User: The target is a Pseudomonas protein containing an antitoxin Xre/MbcA/ParS-like toxin-binding domain.

Target sequence: MPLGYDPNAPKQAVNLLVNGDLLDRAAAIDLNLSAVLENAIAEAVAQSHECEQGLEESRDAILDESVDQIDPNVLTAAIGVFGGATQAKKWLTTPARALGNKRPAEANIEQVMDLIGRIEHGFGA

Starting minibinder: QEEEEEEEEEQQEAKQEALKMMQELQKEIEKALEKVIELAKSGASEAEIQAAIKELAGLLILFLAIIIDWFWDWD

In silico complex, binder last:
């Protein structure tokens, strides 16, 4: 897919909790939250596809001891999908039901890479 | 039957860890969204706004990944 996702896929509702005052402020300036969300997700997906070749320069910023023992390919892919080392580390240490309740940092590398690919391609939606 | 209960307890513990992360992400998403709104209102540079949108996008993708993994019933 040239955009990294199918832009014609049916829209799905998601449950998000947002601060009510922030939501009121967004509404006061006519901010389209659905459009902002979709554009932000699409941009992150598109940049992951185009920036995968150049993500090596972020390695120094992500050399935290808690992530040093993680497969470099997994770490690089997670940074590309989640937009930064901080977000990647958070994901890598959060148990995932798809991985048998294991943290991605502790799970089988091939399964983790498959999961990252599913996230990158918009969960098949 | 006892194996099924152990698996449910293990899954419930993992789910609680994921829920704690989601609570942290809610706060971060709220701040990131507020920053995008503030920058848009203030007429900040396109580069600064795009950076804020990218930060928000990463947090939302992470949040969605956790929600879909634990709470979405695929087919």
């Amino acid at each position: 897919m040239p955009l990294g996702y199918d832009p014609n896929a049916p829209k799905q509702a998601v449950n998000l909790l947002v601060n009510g005052d922030l939501l009121d402020r967004a509404a006061a300036i006519d901010l389209n939250l659905s459009a902002v969300l979709e554009n932000a997700i699409a941009e992150a997906v598109a940049q992951s596809h185009e920036c995968e070749q150049g993500l090596e320069e972020s390695r120094d910023a992500i050399l935290d001891e808690s992530v040093d023992q993680i497969d470099p390919n997994v770490l690089t892919a997670a940074i590309g999908v989640f937009g930064g080392a901080t977000q990647a580390k958070k994901w890598l240490t959060t148990p995932a039901r798809a991985l048998g309740n294991k943290r991605p940092a502790e799970a089988n590398i091939e399964q983790v890479m498959d999961l990252i690919g599913r996230i990158e391609h918009g969960f098949g939606a | 039957q006892e194996e099924e209960e152990e698996e449910e307890e293990e899954q419930q513990e993992a789910k609680q860890e994921a829920l704690k992360m989601m609570q942290e992400l809610q706060k971060e998403i709220e701040k990131a969204l507020e920053k995008v709104i503030e920058l848009a209102k203030s007429g900040a540079s396109e580069a600064e706004i795009q950076a804020a949108i990218k930060e928000l996008a990463g947090l939302l993708i992470l949040f969605l990944a956790i929600i879909i993994d634990w709470f979405w019933d695929w087919d």

All structures and binding effects here are model predictions, and experiments might show otherwise.

What happens with A57→R, L59→I and I61→R in the binder's second helix?

Expert: A57 rests on the target's A40, L59 on Q87, and I61 on I41 and F82. Predicted affinity increases, and this mutant becomes the working design. The binder repositions: R57 forms a salt bridge with the target's E43, R61 hydrogen-bonds to the V81 backbone, and I59 stays against Q87. Binder D75 also pairs with target R118. The new polar contacts may help, but no replacement can be credited alone.

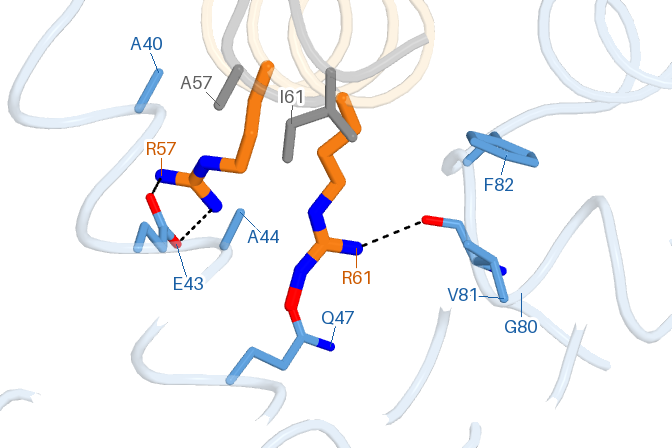
I61→R and A57→R near target A40, E43, V81 and F82, with old side chains gray, new ones orange and target residues blue. Only one of the repeated predictions is pictured each time, with dashes for its possible hydrogen bonds; some don't hold up in repeat predictions, and the text doesn't count them.

User: And D69→W?

Expert: D69, in the second helix, lies against the target's A96 and R97 and hydrogen-bonds to the backbone of R97 and A98. The mutant scores far below the working design, with no reliable binding mode. A bulky indole probably cannot reproduce the small carboxylate's grip on this loop.

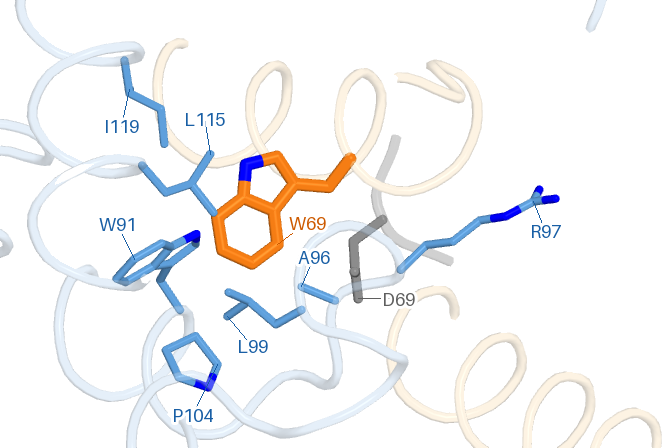
D69→W near target W91, A96 and R97.

User: What does G58→S do?

Expert: G58, in the same helix, only grazes the target's F82 and Q87. The replacement is predicted to be beneficial and is carried forward. S58 nestles against Q87 and hydrogen-bonds to it and to the F82 backbone, so a small hydroxyl seems to suit this gap. As the binder resettles, D69, W70 and W72 add contacts with the target's P95–R97 loop.

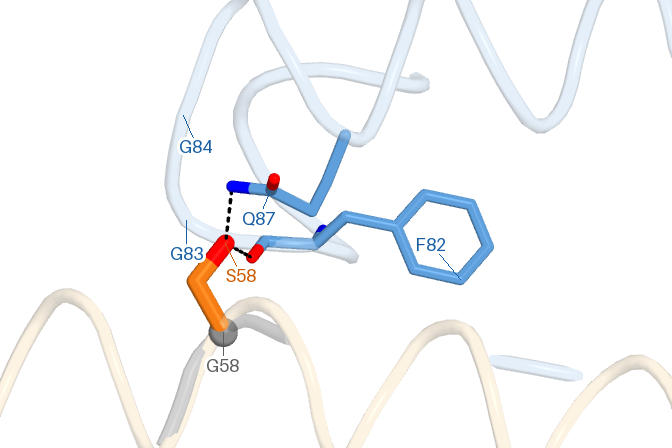
G58→S beside target F82 and Q87.

User: How about E28→D, D69→H and D73→Q?

Expert: Binder E28 and D73 form salt bridges with the target's K90 and R97, respectively, while D69 holds the loop backbone. Predicted affinity decreases sharply, and the binder cannot be placed with confidence. Losing D69 may suffice, though both salt bridges are also at risk.

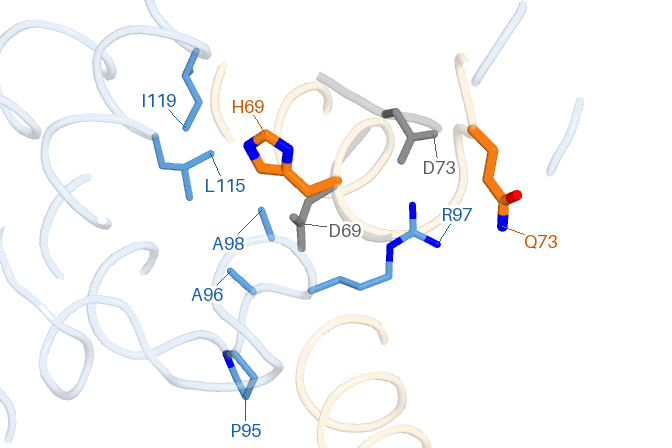
D69→H and D73→Q overlaid on the earlier pose, near target A96, R97 and A98.

User: Does E38→R matter?

Expert: E38, in the first helix, has no lasting contact with the target. The replacement is predicted to be neutral and is not kept. The binder moves, but R38 finds no partner either, which probably explains the indifference to charge.

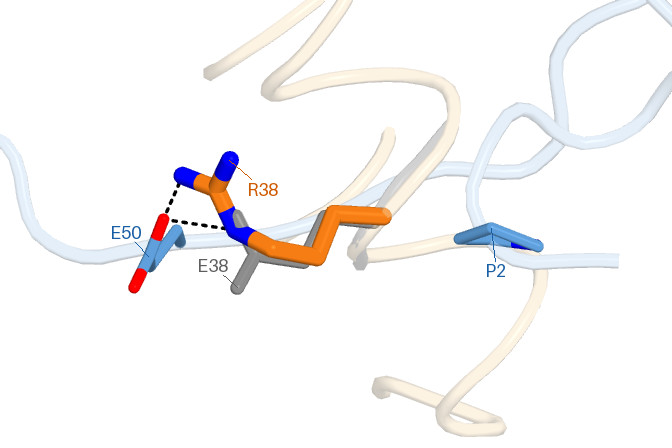
E38→R with target P2 and E50.

User: What about E17→R?

Expert: E17, also in the first helix, touches the target's P95 and pairs with R103. This mutant scores below the working design. R17 still meets P95 but puts a positive charge near R103, likely turning attraction into repulsion. In the altered pose, binder R61 and W74 lose target F123 and I119, although I68 gains F123.

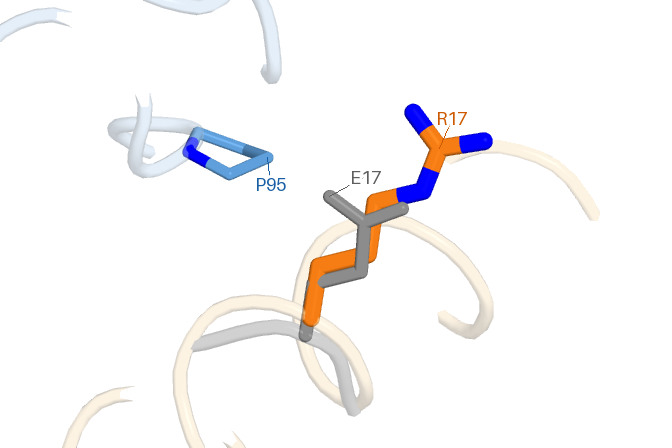
E17→R beside target P95.

User: And E28→R, L64→W and D69→M together?

Expert: E28 pairs with the target's K90, L64 leans on F123, and D69 bonds to the loop backbone. The combination is predicted to be strongly deleterious and yields no dependable complex. Repulsion from K90, crowding by tryptophan and the loss of D69's hydrogen bonds could each contribute.

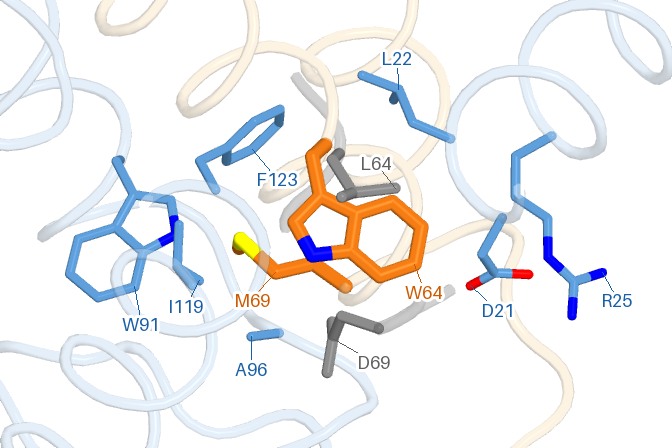
D69→M and L64→W near target L22, A96, I119 and F123.

User: What comes of Q1→S and E8→S?

Expert: Neither Q1, at the binder's tip, nor E8, in the first helix, engages the target consistently. The mutant scores above the working design and replaces it. The serines make no stable contacts either, and binder L64 eases away from target F123 as the pose adjusts. The contacts do not explain the gain.

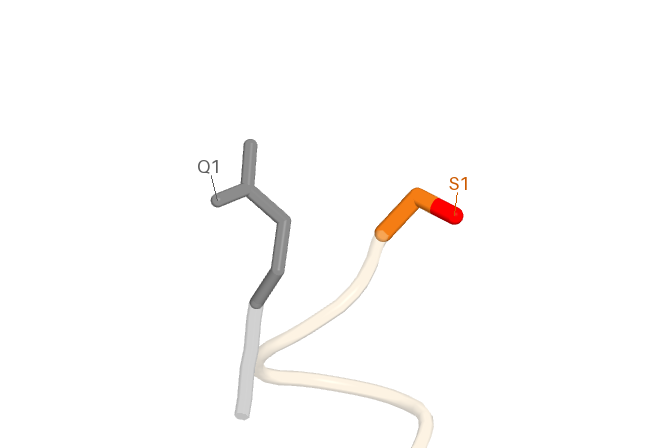
Q1→S, with no target residue close enough to draw.

User: How do A14→E, E24→K and L64→D fare?

Expert: A14 sits against the target's P95 and N101, E24 pairs with R59, and L64 brushes L22 and F123. Predicted affinity decreases greatly. E14 keeps both neighbors, but K24 gives up the salt bridge and approaches the target's positive K90, while D64 makes no lasting contact. Binder S58 also loses its hydrogen bond to target Q87. Reversing one charge and putting another near hydrophobic residues are both plausible causes.

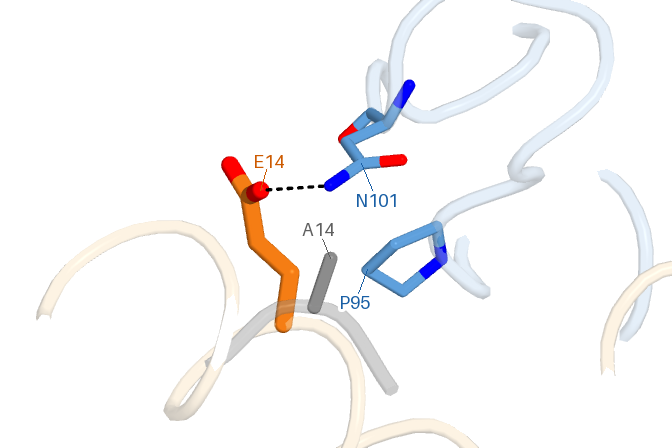
A14→E beside target P95 and N101.

User: And L64→M alone?

Expert: L64 makes only light contact with the target's L22 and F123. Predicted affinity is essentially unchanged, so leucine stays. M64 skims F123, suggesting that a similar hydrophobic side chain serves equally well.

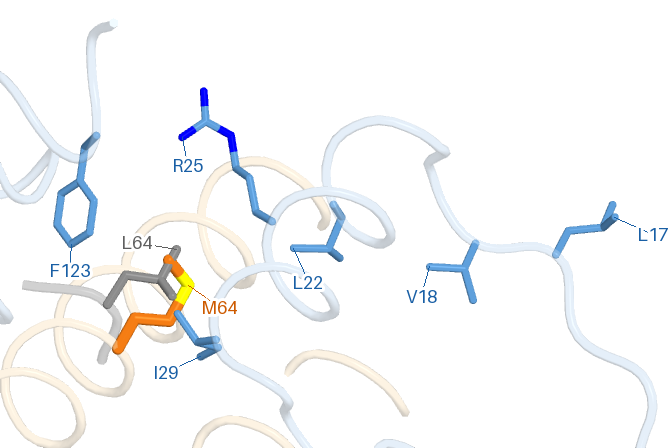
L64→M near target L22 and F123.

User: What does I37→E do?

Expert: I37, in the first helix, just reaches the target's I41. The mutant scores level with the working design and is set aside. The binder shifts and E37 has no steady partner, so that faint contact probably contributes little.

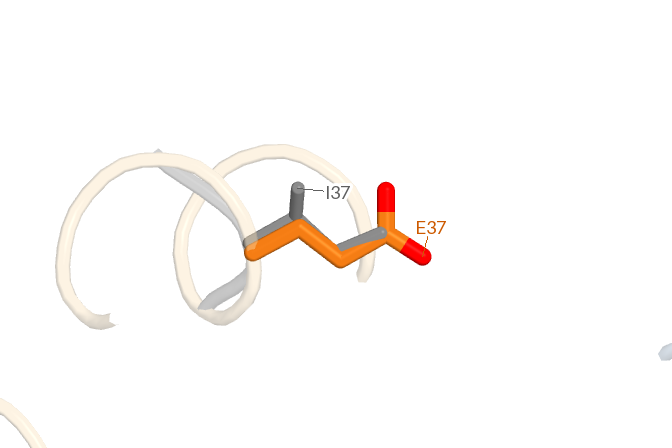
I37→E, with no target residue close enough to draw.

User: What about K31→L, R61→A and F63→V?

Expert: K31 is free of the target. R61 bonds to the target's V81 backbone and lies along F123, and F63 meets L31. The set is predicted to be deleterious. Binder L31 and V63 make no stable contacts, while A61 touches target F82 and F123 but lacks the hydrogen bond. Binder W72 and W74 also lose contacts. Trimming two interface side chains is the likely cost, with their shares unknown.

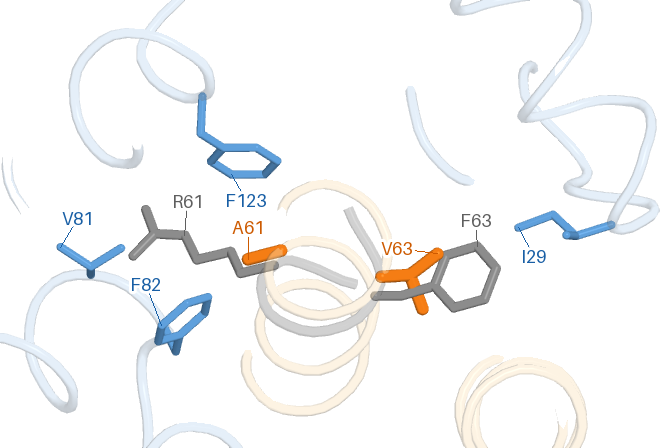
R61→A and F63→V near target I29, V81, F82 and F123.

User: And K35→R?

Expert: K35, in the first helix, has no regular target partner. The replacement is predicted to be neutral and is dropped. R35 keeps the charge and likewise stays unengaged. Elsewhere, binder D75 pairs with target R118 and W72 leaves R25, with no evident net effect.

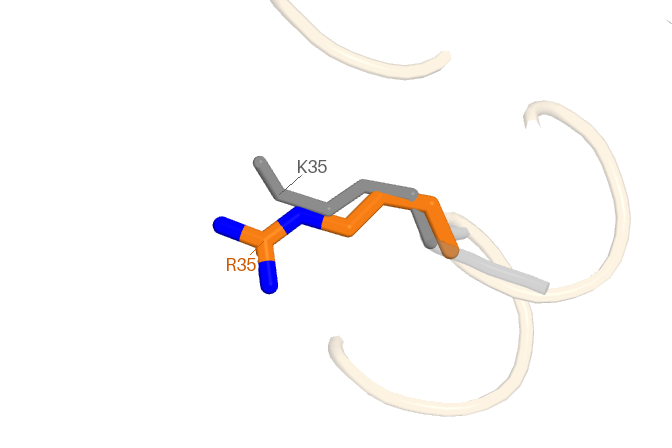
K35→R, with no target residue close enough to draw.

User: How does D69→E fare?

Expert: D69 fits against the target's A96 and R97, bonding to the R97 and A98 backbone. Predicted affinity decreases steeply. E69 still touches A96 but hydrogen-bonds to W91 instead, and binder W74 loses target I119. Since the charge is unchanged, aspartate's shorter reach appears to be essential here.

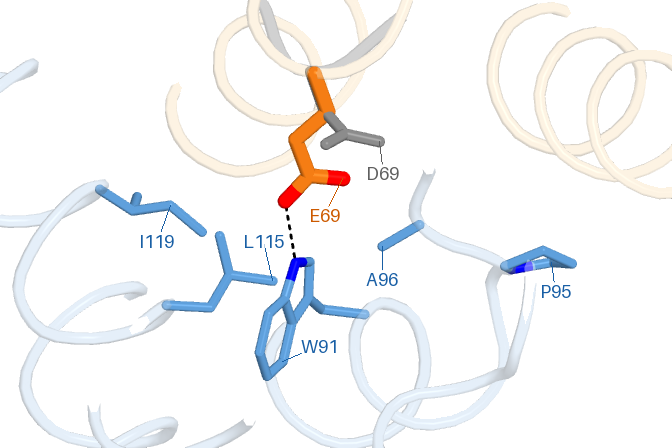
D69→E near target W91 and A96.

User: What happens with Q26→I, K31→R and L33→R?

Expert: In the first helix, Q26 bonds to the target's D30 backbone, K31 has no partner, and L33 grazes L37 and A40. The mutant scores about the same as the working design and is not adopted. With the binder repositioned, I26 brushes target L31, N32 and V36, R31 stays free, and R33 touches L3 and hydrogen-bonds to N39. New contacts may simply offset lost ones.

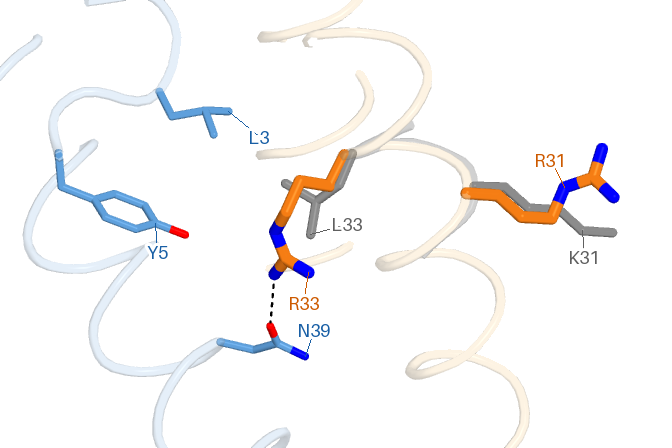
L33→R and K31→R with target L3, Y5 and N39.

User: And A14→T, E34→K and E55→L?

Expert: A14 contacts the target's P95 and N101, E34 skims E43 and A44, and E55 skims Q87. Together the replacements are predicted to be highly deleterious. T14 retains only P95, K34 has no stable contact, and L55 still skims Q87. Binder Q11 also loses target N101, and W74 loses I119. Branched threonine may fit alanine's spot poorly, but its effect is not isolated.

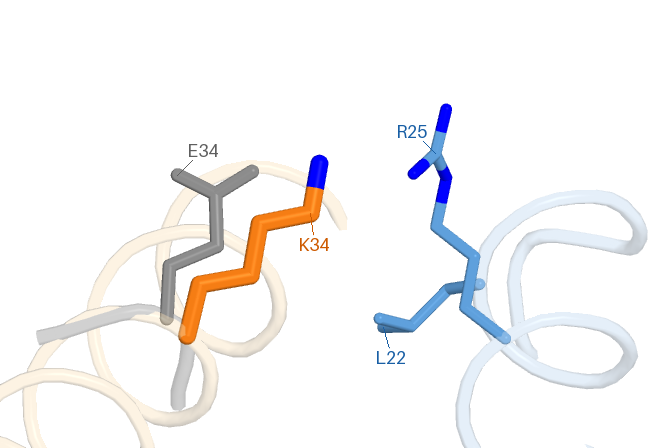
E34→K with target L22 and R25.

User: What does E38→R do in the current working design?

Expert: E38 still lacks a consistent target contact. Predicted affinity again holds steady, and glutamate stays. R38 remains unengaged. Binder W72 leaves target R25, as in some other neutral mutants, so that contact looks dispensable.

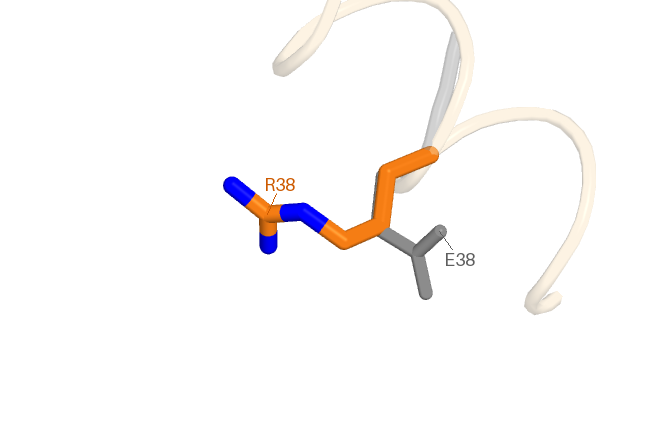
E38→R, with no target residue close enough to draw.

User: How about K31→P, I37→Y and A65→P?

Expert: K31 has no partner, I37 grazes the target's I41, and A65 rests on F82. This mutant scores far below the working design. P31 stays free, Y37 reaches target P7, and P65 meets I119. Binder I59 loses target Q87, and R61 loses F123. Proline lacks the backbone NH that helices rely on, so one in each helix probably distorts the scaffold.

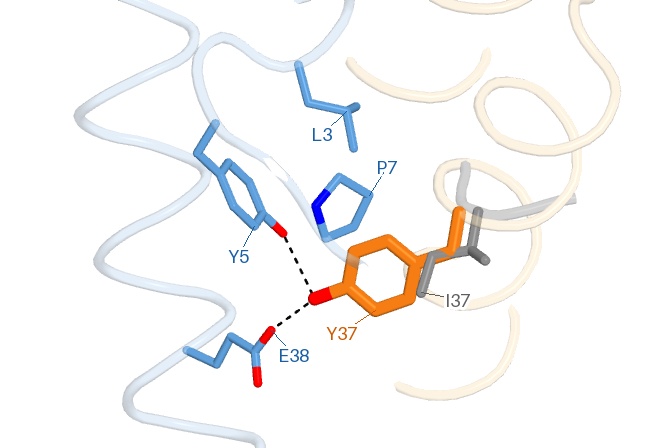
I37→Y near target L3, Y5 and P7.

User: And L56→P with D69→T?

Expert: L56, in the second helix, does not engage the target, while D69 grips the backbone of R97 and A98. Predicted affinity decreases dramatically. P56 brushes target N39, and T69 touches L115 and I119, bonding to A98 only through its own backbone. Both the lost carboxylate and a proline-strained helix could be responsible.

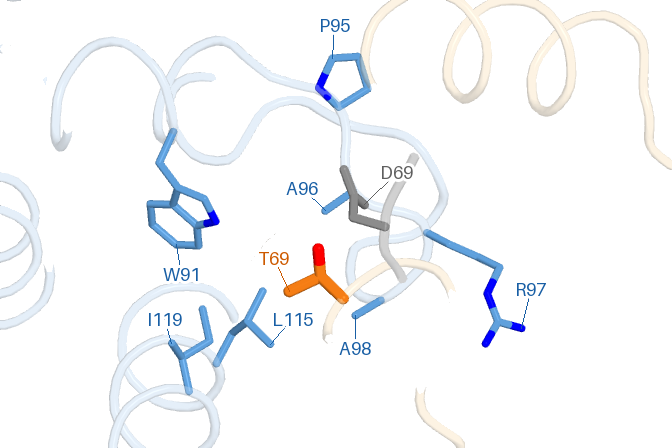
D69→T near target A98, L115 and I119.

User: Which design is best overall, and what does this target want?

Expert: The best carries Q1→S, E8→S, A57→R, G58→S, L59→I and I61→R. It scores far above the start, with a confidently predicted interface.

Its sequence: SEEEEEESEEQQEAKQEALKMMQELQKEIEKALEKVIELAKSGASEAEIQAAIKELRSILRLFLAIIIDWFWDWD

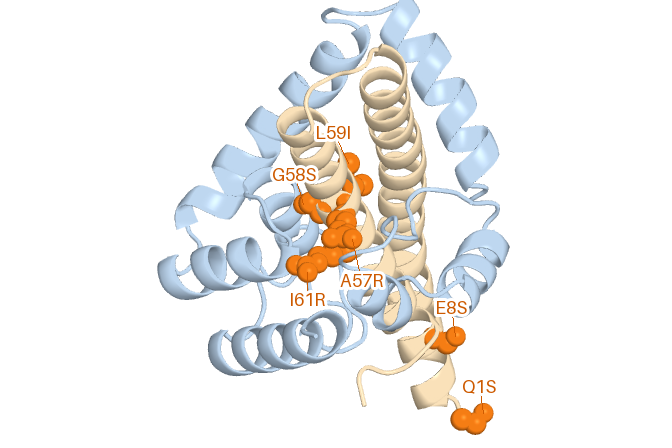
The final complex, with the target pale blue, the binder pale orange and the changed side chains as orange spheres.

Above all, the predictions favor aspartate at binder position 69, bonded to the target's R97–A98 backbone, where even glutamate falls far short. They also favor serine at 58, hydrogen-bonding to target F82 and Q87, and glutamate at 17, facing R103. Arginine at 61 appears useful against the V81 backbone, though it is never changed alone, and R57's early salt bridge does not persist in the final model.

Other positions are supported mainly by their modelled contacts. Acidic E24, E28 and D73 meet the target's R59, K90 and R97. Small A14 and A65 fit against target P95 and F82. Hydrophobic M21, L62 and I66 cover the patch formed by target F82, K90, W91 and T94, while W70 lies on the P95–R97 loop and W74 on L115, R118 and I119.

Binder positions 35, 37 and 38 tolerate the replacements tried singly, and 64 accepts methionine. The predictions argue against replacing D69, placing positive charges opposite the target's basic residues and, judging from combined mutants, trimming R61 and F63 together or putting prolines in the helices.